Mutating a nanobody against a bacterial four helix bundle protein

The target, a bacterial four helix bundle protein: MGEEKENIIVDKSYAFALRVIKLYKYLTLEQREFVLAKQLLRSGTSIGANVEEAIAASSKADFVHKLNIAAKEARETSYWLRLLKDSQYIPENAFDSIHEDCLEIRKIISKILITMKSNS

The starting nanobody, numbered sequentially along the chain: EVQLQASGGGLVQPGGSLRLSCAASGITGSVLMRSWYRQAPGKQREVVATIVLGIPPLYQDSVEGRFTISRDMAKNTVYLQMNSLKPEDTAVYFCNADLVSRLDIDYWGQGTQVTVSS

Backbone model:
């Protein structure tokens, strides 16, 4: 049987933010990369922050707006992760794992936004 | 196998009410959304109401205040209470489910006809 879930996008985006924080610590403490790491931290933790604001929205328009911001932050996070991988600051297996989580969040947000706009 | 079964359509006069039901079976895993769509003759299918897990229900502007989507977790059933029906609500109504594990698959129920005419 399935497990009980309260809010899938809130839970996944929070868990992702914790993984981003762990990657930030690795980049700064072990790789001594500070500039891209800070960009990743900001964008990666902003996804969940905007999801939380969307949950608290007082209108459908505000909800859609906040979720669009979260989607933008997720695309930016994917970009930083790809840069960090391709510049060899993070191992490929670590990248694959965290990037898959980012892509999953992007797909979930995209599906919600498409449904909110759907006429098909 | 995931199956959705919509029911409760019918013929009503303007101002009337109907309650649609969509029973689900075969769902294994997390459900992201349960939605009601409708398709009027010659028009594209459009979303009417959606329950997203953990979020208050979302409605198309034209039905807000008149339609209420609700969920019975024990029966795995979603309802659409349609009040103050208007002729423009005439359509085939479909229920839909989106599962987190397979967002690339659309799970649709059979349509149920709602006709609002004087």
């Amino acid at each position: 049987m399935g497990e009980e879930k309260e809010n899938i996008i809130v839970d996944k985006s929070y868990a992702f933010a914790l993984r981003v924080i762990k990657l930030y610590k690795y980049l700064t403490l072990e790789q001594r990369e500070f500039v891209l790491a800070k960009q990743l931290l900001r964008s990666g933790t902003s996804i969940g922050a905007n999801v939380e604001e969307a949950i608290a929205a007082s209108s459908k328009a505000d909800f859609v707006h906040k979720l669009n911001i979260a989607a933008k932050e997720a695309r930016e996070t994917s970009y930083w992760l790809r840069l960090l991988k391709d510049s060899q600051y993070i191992p490929e297996n670590a990248f694959d794992s965290i990037h898959e989580d980012c892509l999953e969040i992007r797909k979930i947000i995209s599906k919600i936004l498409i449904t909110m706009k759907s006429n098909s | 196998e995931v199956q959705l079964q919509a029911s409760g359509g019918g013929l009503v006069q303007p101002g009337g009410s109907l309650r649609l039901s969509c029973a689900a079976s075969g769902i294994t895993g997390s459900v992201l959304m349960r939605s009601w769509y409708r398709q009027a003759p010659g028009k594209q299918r459009e979303v009417v109401a959606t329950i997203v897990l953990g979020i208050p229900p979302l409605y198309q502007d034209s039905v807000e205040g008149r339609f209420t989507i609700s969920r019975d977790m024990a029966k795995n059933t979603v309802y659409l209470q349609m009040n103050s029906l208007k002729p423009e609500d005439t359509a085939v109504y479909f229920c839909n489910a989106d599962l987190v594990s397979r967002l690339d698959i659309d799970y649709w129920g059979q349509g149920t006809q709602v006709t609002v005419s004087s």

Everything said here about structures and binding comes from computed predictions, not measurements.

What happens when the starting nanobody takes Val100Phe and Leu103Arg in CDR3? The predicted effect is strongly negative. Val100 originally rests on target Ile8, and Leu103 on target Lys107 and Ile108, but the mutant has no reliable binding pose. Added bulk or positive charge could be responsible. The starting design remains the template, meaning the best design so far.

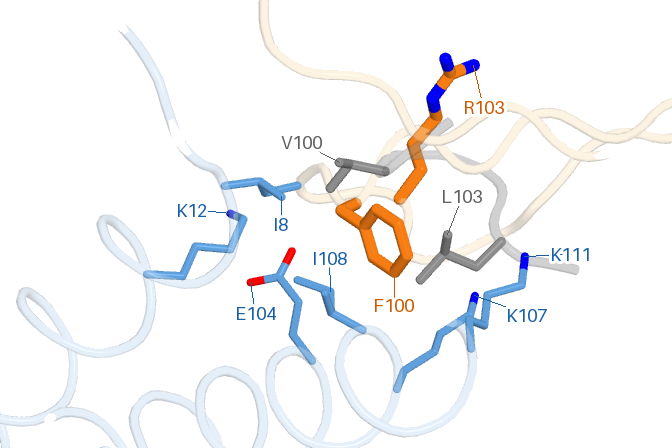
Val100Phe and Leu103Arg near target Ile8, Lys107 and Ile108, with old side chains gray, new ones orange and target residues blue. Dashes in these pictures mark polar contacts in a single prediction; the text counts only contacts that most of the models share.

How does Leu53Gly in CDR2 fare? It is predicted to be helpful and enters the template. Leucine lies against target Glu6 and Ile8, whereas glycine only grazes Glu6 and Asn7, and binder Gly54 loses its backbone hydrogen bond to Asn7. These losses do not explain the gain, though glycine may let the loop bend more comfortably.

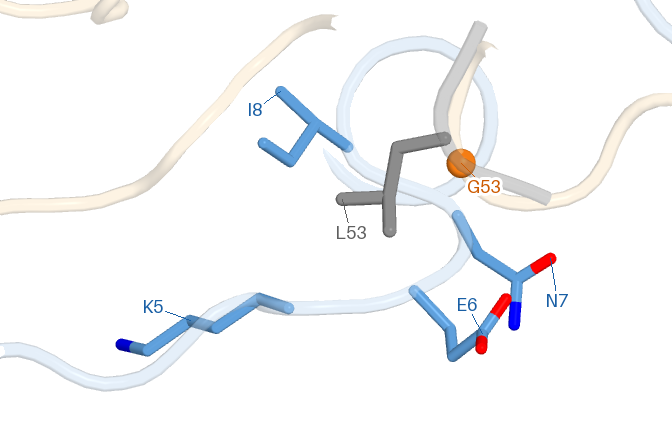
Leu53Gly with target Glu6, Asn7 and Ile8.

What does Gly29Ala do in CDR1? The predicted effect is negative, so glycine stays. A faint contact with target Gly2 becomes an equally faint one with Glu3, while binder Thr50 loses its packing on target Met116. The cost may be indirect.

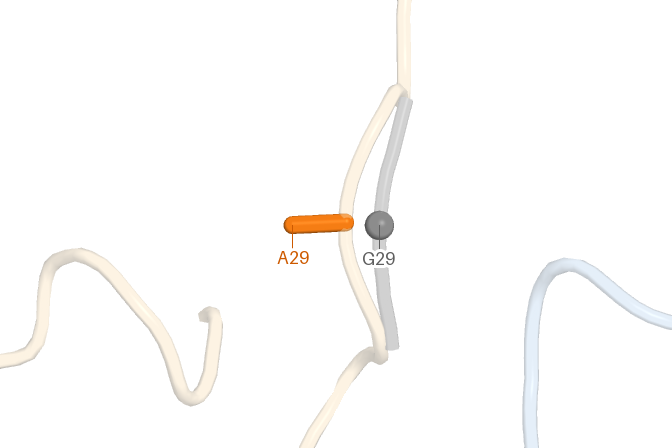
Gly29Ala, with no target residue close enough to show.

What about Ile27Leu in CDR1 with Pro56Asn in CDR2? The pair is predicted to be neutral and is not kept. Position 27 gives up slight contact with target Met1 and Gly2, while position 56, previously unengaged, now brushes target Ile55.

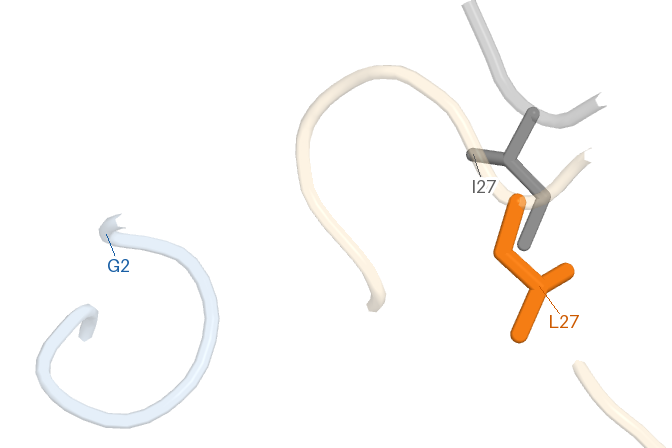
Ile27Leu with target Gly2.

Does Tyr59Phe in CDR2 matter? It is predicted to be harmless but no improvement, so tyrosine remains. Either ring only skims target Lys60, suggesting that the hydroxyl contributes little.

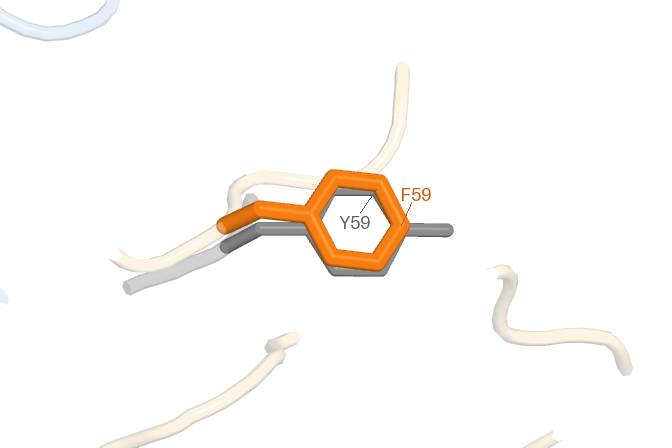
Tyr59Phe, with no target residue within drawing range.

What comes of combining Ile55Thr and Pro56Lys in CDR2? The predicted effect is positive, and both join the template. Binder residue 55 leaves target Ile55 and Phe63 to lie against Glu6 and hydrogen-bond to Asn7. Lys56 takes over the vacated patch and hydrogen-bonds to the backbone of target Ile55 and Ala57, work that suits its long carbon chain and amino tip.

Binder Val52 and Gly53 also gain backbone hydrogen bonds to target Asn7 and Ile8 respectively, although Val100 slips off Ile8. Neither mutation can be credited alone.

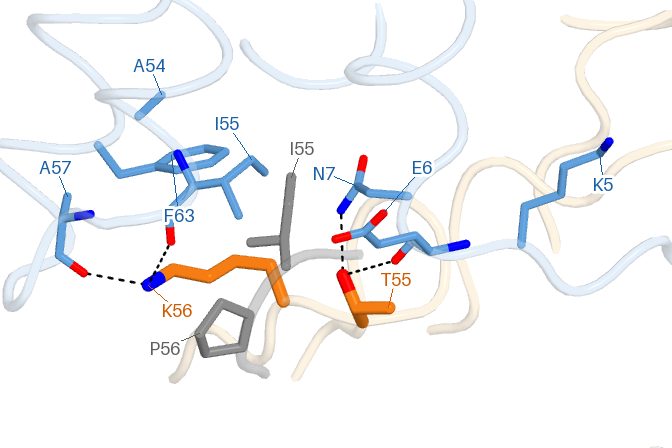
Ile55Thr and Pro56Lys with target Glu6, Asn7, Ile55, Ala57 and Phe63.

How does Gly29His in CDR1 compare with this template? It is predicted to be harmful and is dropped. Neither residue holds a lasting target contact. Binder Val100 returns to target Ile8, but Gly53 loses its bond to that residue. Since alanine also does worse, the loop may need glycine's flexibility.

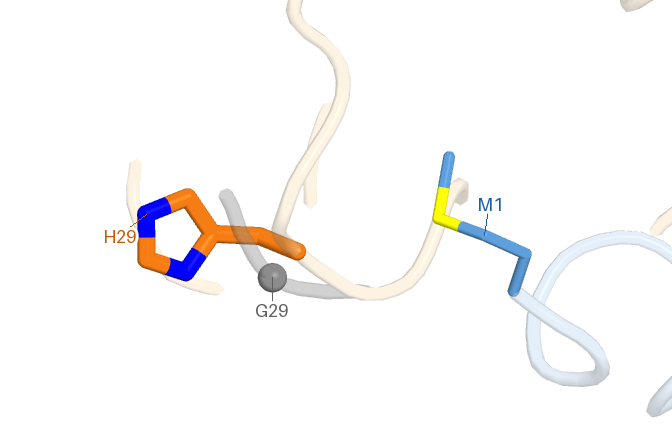
Gly29His with target Met1.

What follows from Leu32Phe in CDR1 plus Gly54Arg in CDR2? The predicted effect is strongly negative, and the template stands. Leu32 sits against target Ile108, Lys111 and Ile112, but the nanobody now shifts, and neither new side chain finds a stable contact. The hydrogen bonds from binder residues 52, 53 and 55 to target Asn7 and Ile8 disappear.

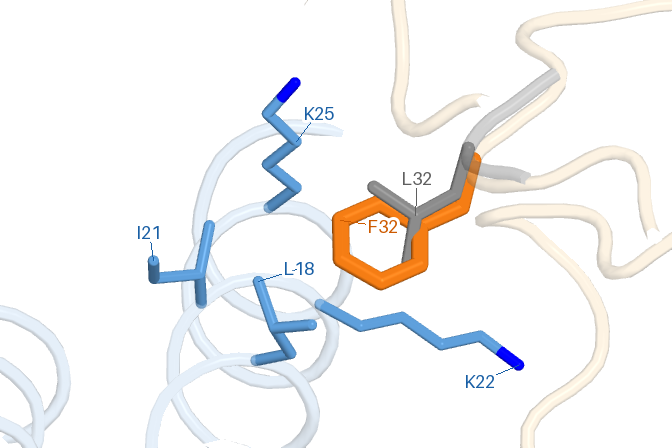
Leu32Phe, with the old binder overlaid on the new pose, near target Leu18, Ile21, Lys22 and Lys25.

How do Val31Ile in CDR1 and Leu58Trp in CDR2 perform together? They are predicted to be harmful, and neither is retained. Position 31 stays in marginal contact with target Ile8. Tryptophan keeps leucine's partners, target Phe63 and Met116, and adds Ser59 and Lys60, while its neighbors gain hydrogen bonds. However, binder Leu32 loses target Lys111, Thr50 loses Met116, and Val52 loses its bond to Asn7. The large ring may unseat other parts of the interface, though Ile31 could contribute.

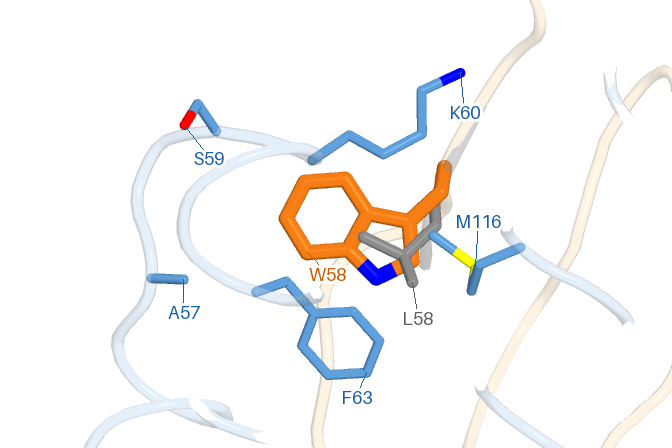
Leu58Trp with target Ser59, Lys60, Phe63 and Met116.

What is the effect of Gly53Arg in CDR2? The prediction is negative, so Gly53 stays. Arginine replaces glycine's backbone bond to target Ile8 with a salt bridge to Glu6, a backbone bond to Asn7 and packing on Ile8. Despite further gains elsewhere, binder Val52 and Thr55 lose their bonds to Asn7. As with leucine, a side chain here may interfere with the loop's preferred shape.

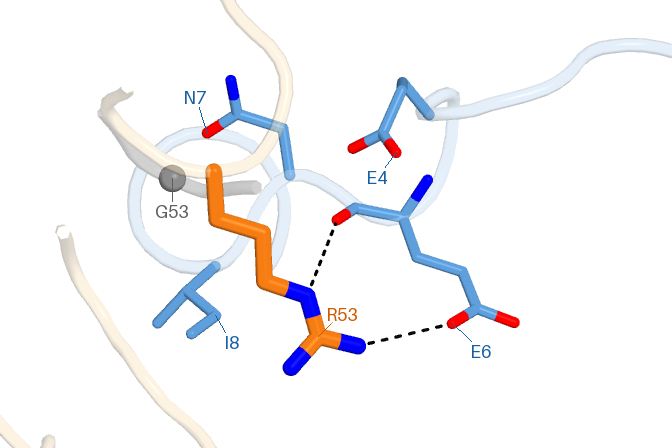
Gly53Arg with target Glu6, Asn7 and Ile8.

What does Leu32Ile do in CDR1? It is predicted to be very harmful and is discarded. Isoleucine keeps target Ile108 and Ile112 but trades Lys111 for Ile8, and binder Val52 and Gly53 lose their backbone bonds. The two side chains are isomers, so shape appears to matter beyond hydrophobicity.

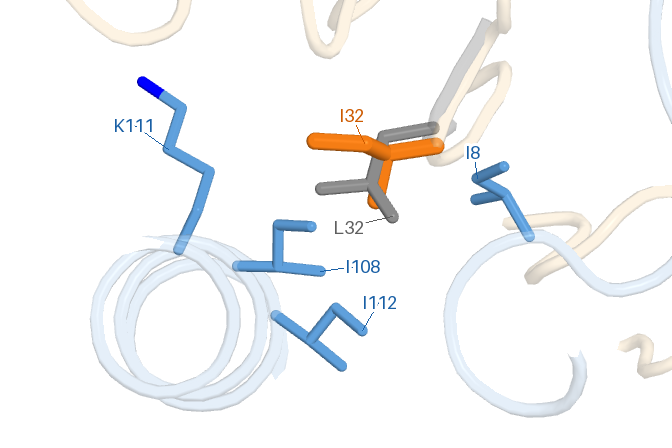
Leu32Ile with target Ile8, Ile108, Lys111 and Ile112.

How about Leu103Glu in CDR3? The predicted effect is strongly negative, leaving the template unchanged. Leucine lies across target Lys107, Ile108 and Lys111, whereas glutamate settles on nothing. The salt bridge to Lys111 passes from binder Asp106 to Asp104, and Gly53 loses its bond to target Ile8. Despite their charge, these lysines seem to offer position 103 a greasy surface along their carbon chains.

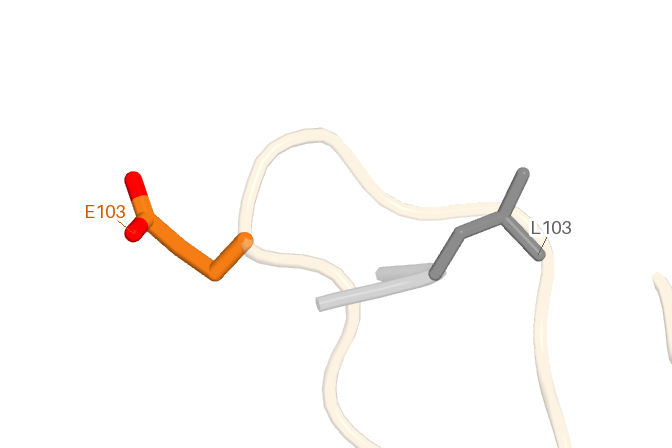
Leu103Glu, with the old binder overlaid on the new pose and no target residue close enough to show.

How does Lys56Arg in CDR2 compare? It is predicted to be harmful, so lysine is kept. Arginine still bonds to the backbone of target Ala57, but loses the bond to target Ile55 and the packing on Ile55 and Phe63. Binder Val52 and Gly53 lose their backbone bonds too. With charge unchanged, the broader tip probably fits less well.

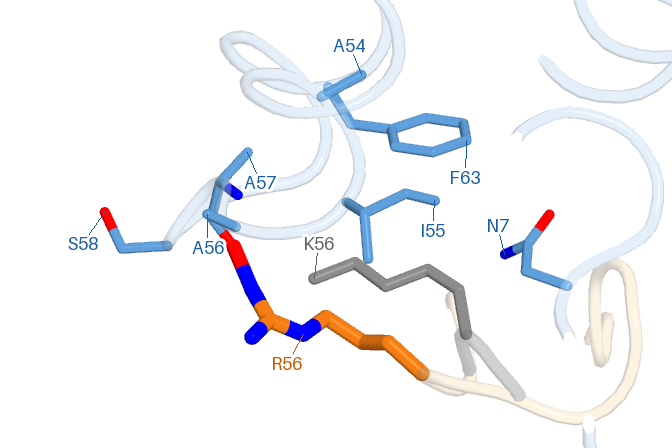
Lys56Arg with target Ile55, Ala57 and Phe63.

What happens with Gly54Ile in CDR2? The predicted effect is negative, and the mutation is left out. Glycine has no regular target contact and isoleucine merely grazes target Glu6, yet binder residues 52, 53 and 55 lose their hydrogen bonds to Asn7 and Ile8. Gly54 probably supports the loop conformation that makes them.

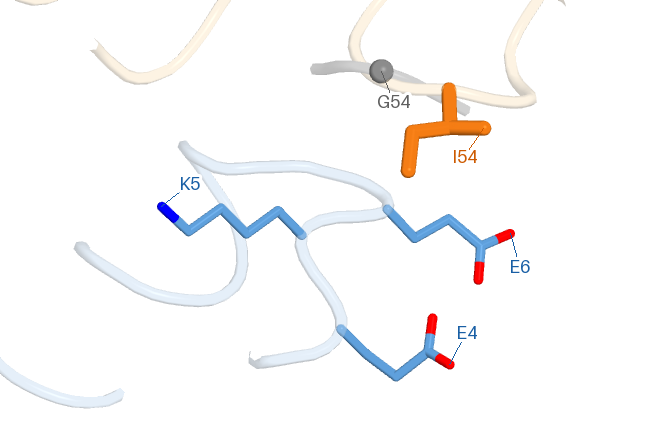
Gly54Ile with target Glu4, Lys5 and Glu6.

Where does Leu58Val in CDR2 lead? It is predicted to be helpful, and the mutant becomes the template. Valine retains target Phe63 and Met116 and adds Lys60. The tryptophan mutant also reaches Lys60, so the advantage may lie in a compact side chain that fits without disturbing other contacts.

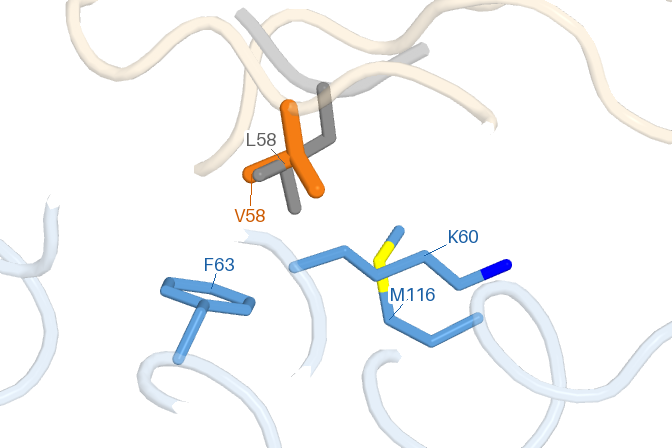
Leu58Val with target Lys60, Phe63 and Met116.

What does Leu32Phe do by itself in CDR1? The predicted effect is strongly negative, so leucine remains. The ring keeps target Ile108, Lys111 and Ile112 and adds Ile8, but the pose moves. CDR1 gains contacts with target Gly2 and Glu4 while CDR2 loses its hydrogen bonds to Asn7 and Ile8. Like isoleucine, phenylalanine seems unable to occupy this spot without displacing CDR2.

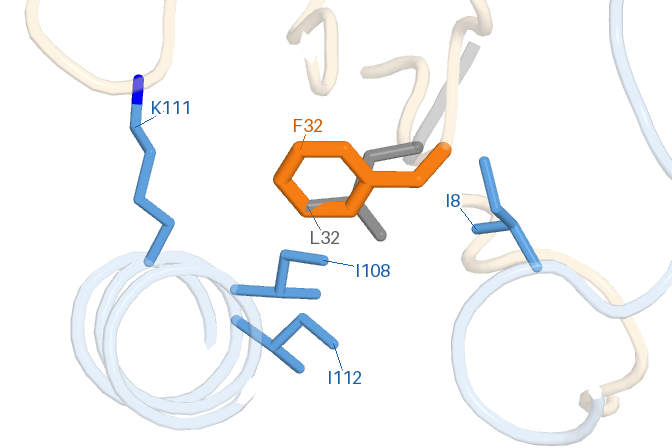
Leu32Phe with target Ile8, Ile108, Lys111 and Ile112.

How does Asp98Asn in CDR3 fare? The predicted effect is positive, and it is carried forward. Aspartate forms a salt bridge with target Lys111, while asparagine only brushes Lys111 and Thr115, so the contacts do not explain the gain. Binder Asp106 still pairs with Lys111, and a neutral residue may be easier to shield from water.

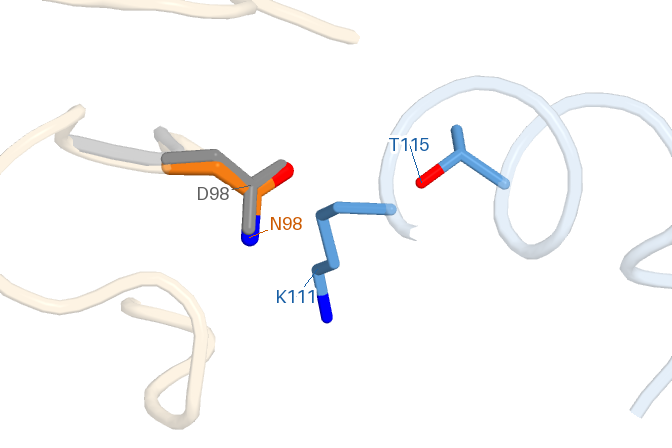
Asp98Asn with target Lys111 and Thr115.

Does Tyr59His in CDR2 change anything? Its predicted effect is negligible, and the template keeps tyrosine. Histidine, like tyrosine and phenylalanine, has only glancing contact with target Lys60.

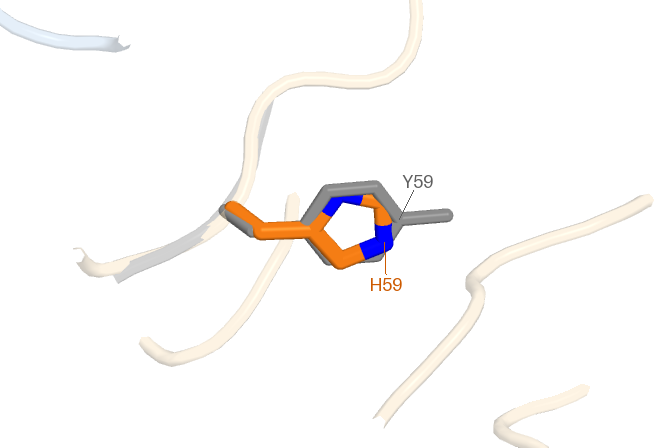
Tyr59His, with no target residue near enough to draw.

What results from Val52Pro in CDR2? It is predicted to be very harmful and is not adopted. Valine rests on target Phe63 and Ile112 and bonds to Asn7 through its backbone, while proline keeps only Phe63. Binder Thr55 also loses Asn7, and Lys56 loses its bond to target Ile55. Proline's rigidity and missing amide hydrogen plausibly upset the loop.

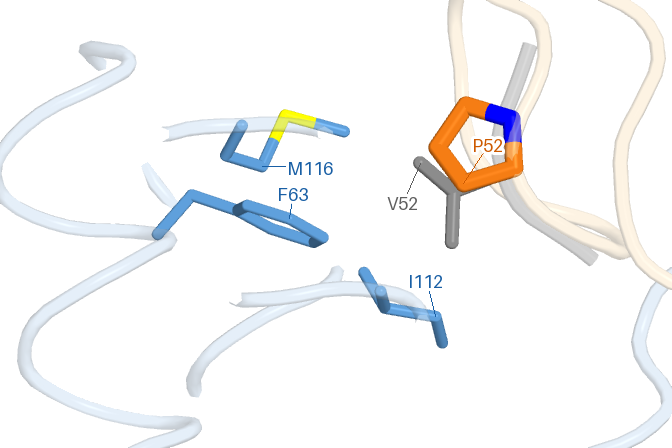
Val52Pro with target Phe63, Ile112 and Met116.

The best design overall carries Leu53Gly, Ile55Thr, Pro56Lys, Leu58Val and Asp98Asn. It is predicted to be far better than the start, with a confidently modelled interface.

Its sequence is: EVQLQASGGGLVQPGGSLRLSCAASGITGSVLMRSWYRQAPGKQREVVATIVGGTKPVYQDSVEGRFTISRDMAKNTVYLQMNSLKPEDTAVYFCNANLVSRLDIDYWGQGTQVTVSS

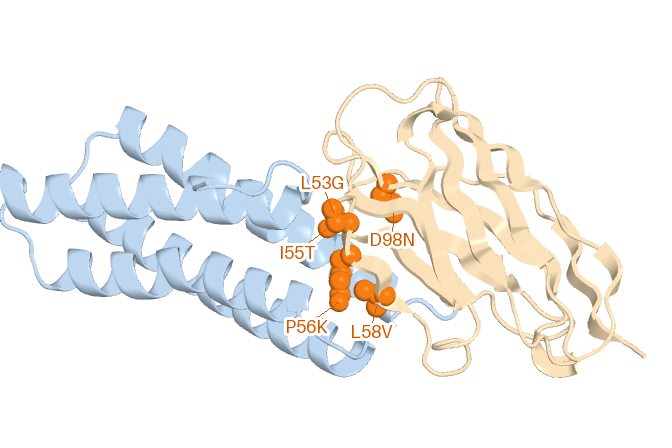
The final complex, with the target pale blue, the binder pale orange and side chains that differ from the start as orange spheres.

The predictions favor closely fitted nonpolar side chains against this target's helices. Binder Leu32, Met33 and Leu103 cover the stretch from target Lys107 to Thr115, Val100 meets Ile8, and Val52 and Val58 share Phe63, with Val58 and Thr50 also reaching Met116. Binder Asp106 supplies a salt bridge to target Lys111, while position 98 does better as neutral asparagine.

They also favor a CDR2 that hydrogen-bonds to target Asn7 and Ile8 through the Val52 and Gly53 backbone and a small polar Thr55, with Lys56 reaching target Ile55 and Ala57. Binder positions 29, 53 and 54 do best as glycine, while 59 tolerates different rings. The models argue against isoleucine or phenylalanine at 32, proline at 52, arginine at 56, charge at 103 and probably bulk at 58, and against new contacts that come at the expense of the CDR2 hydrogen bonds.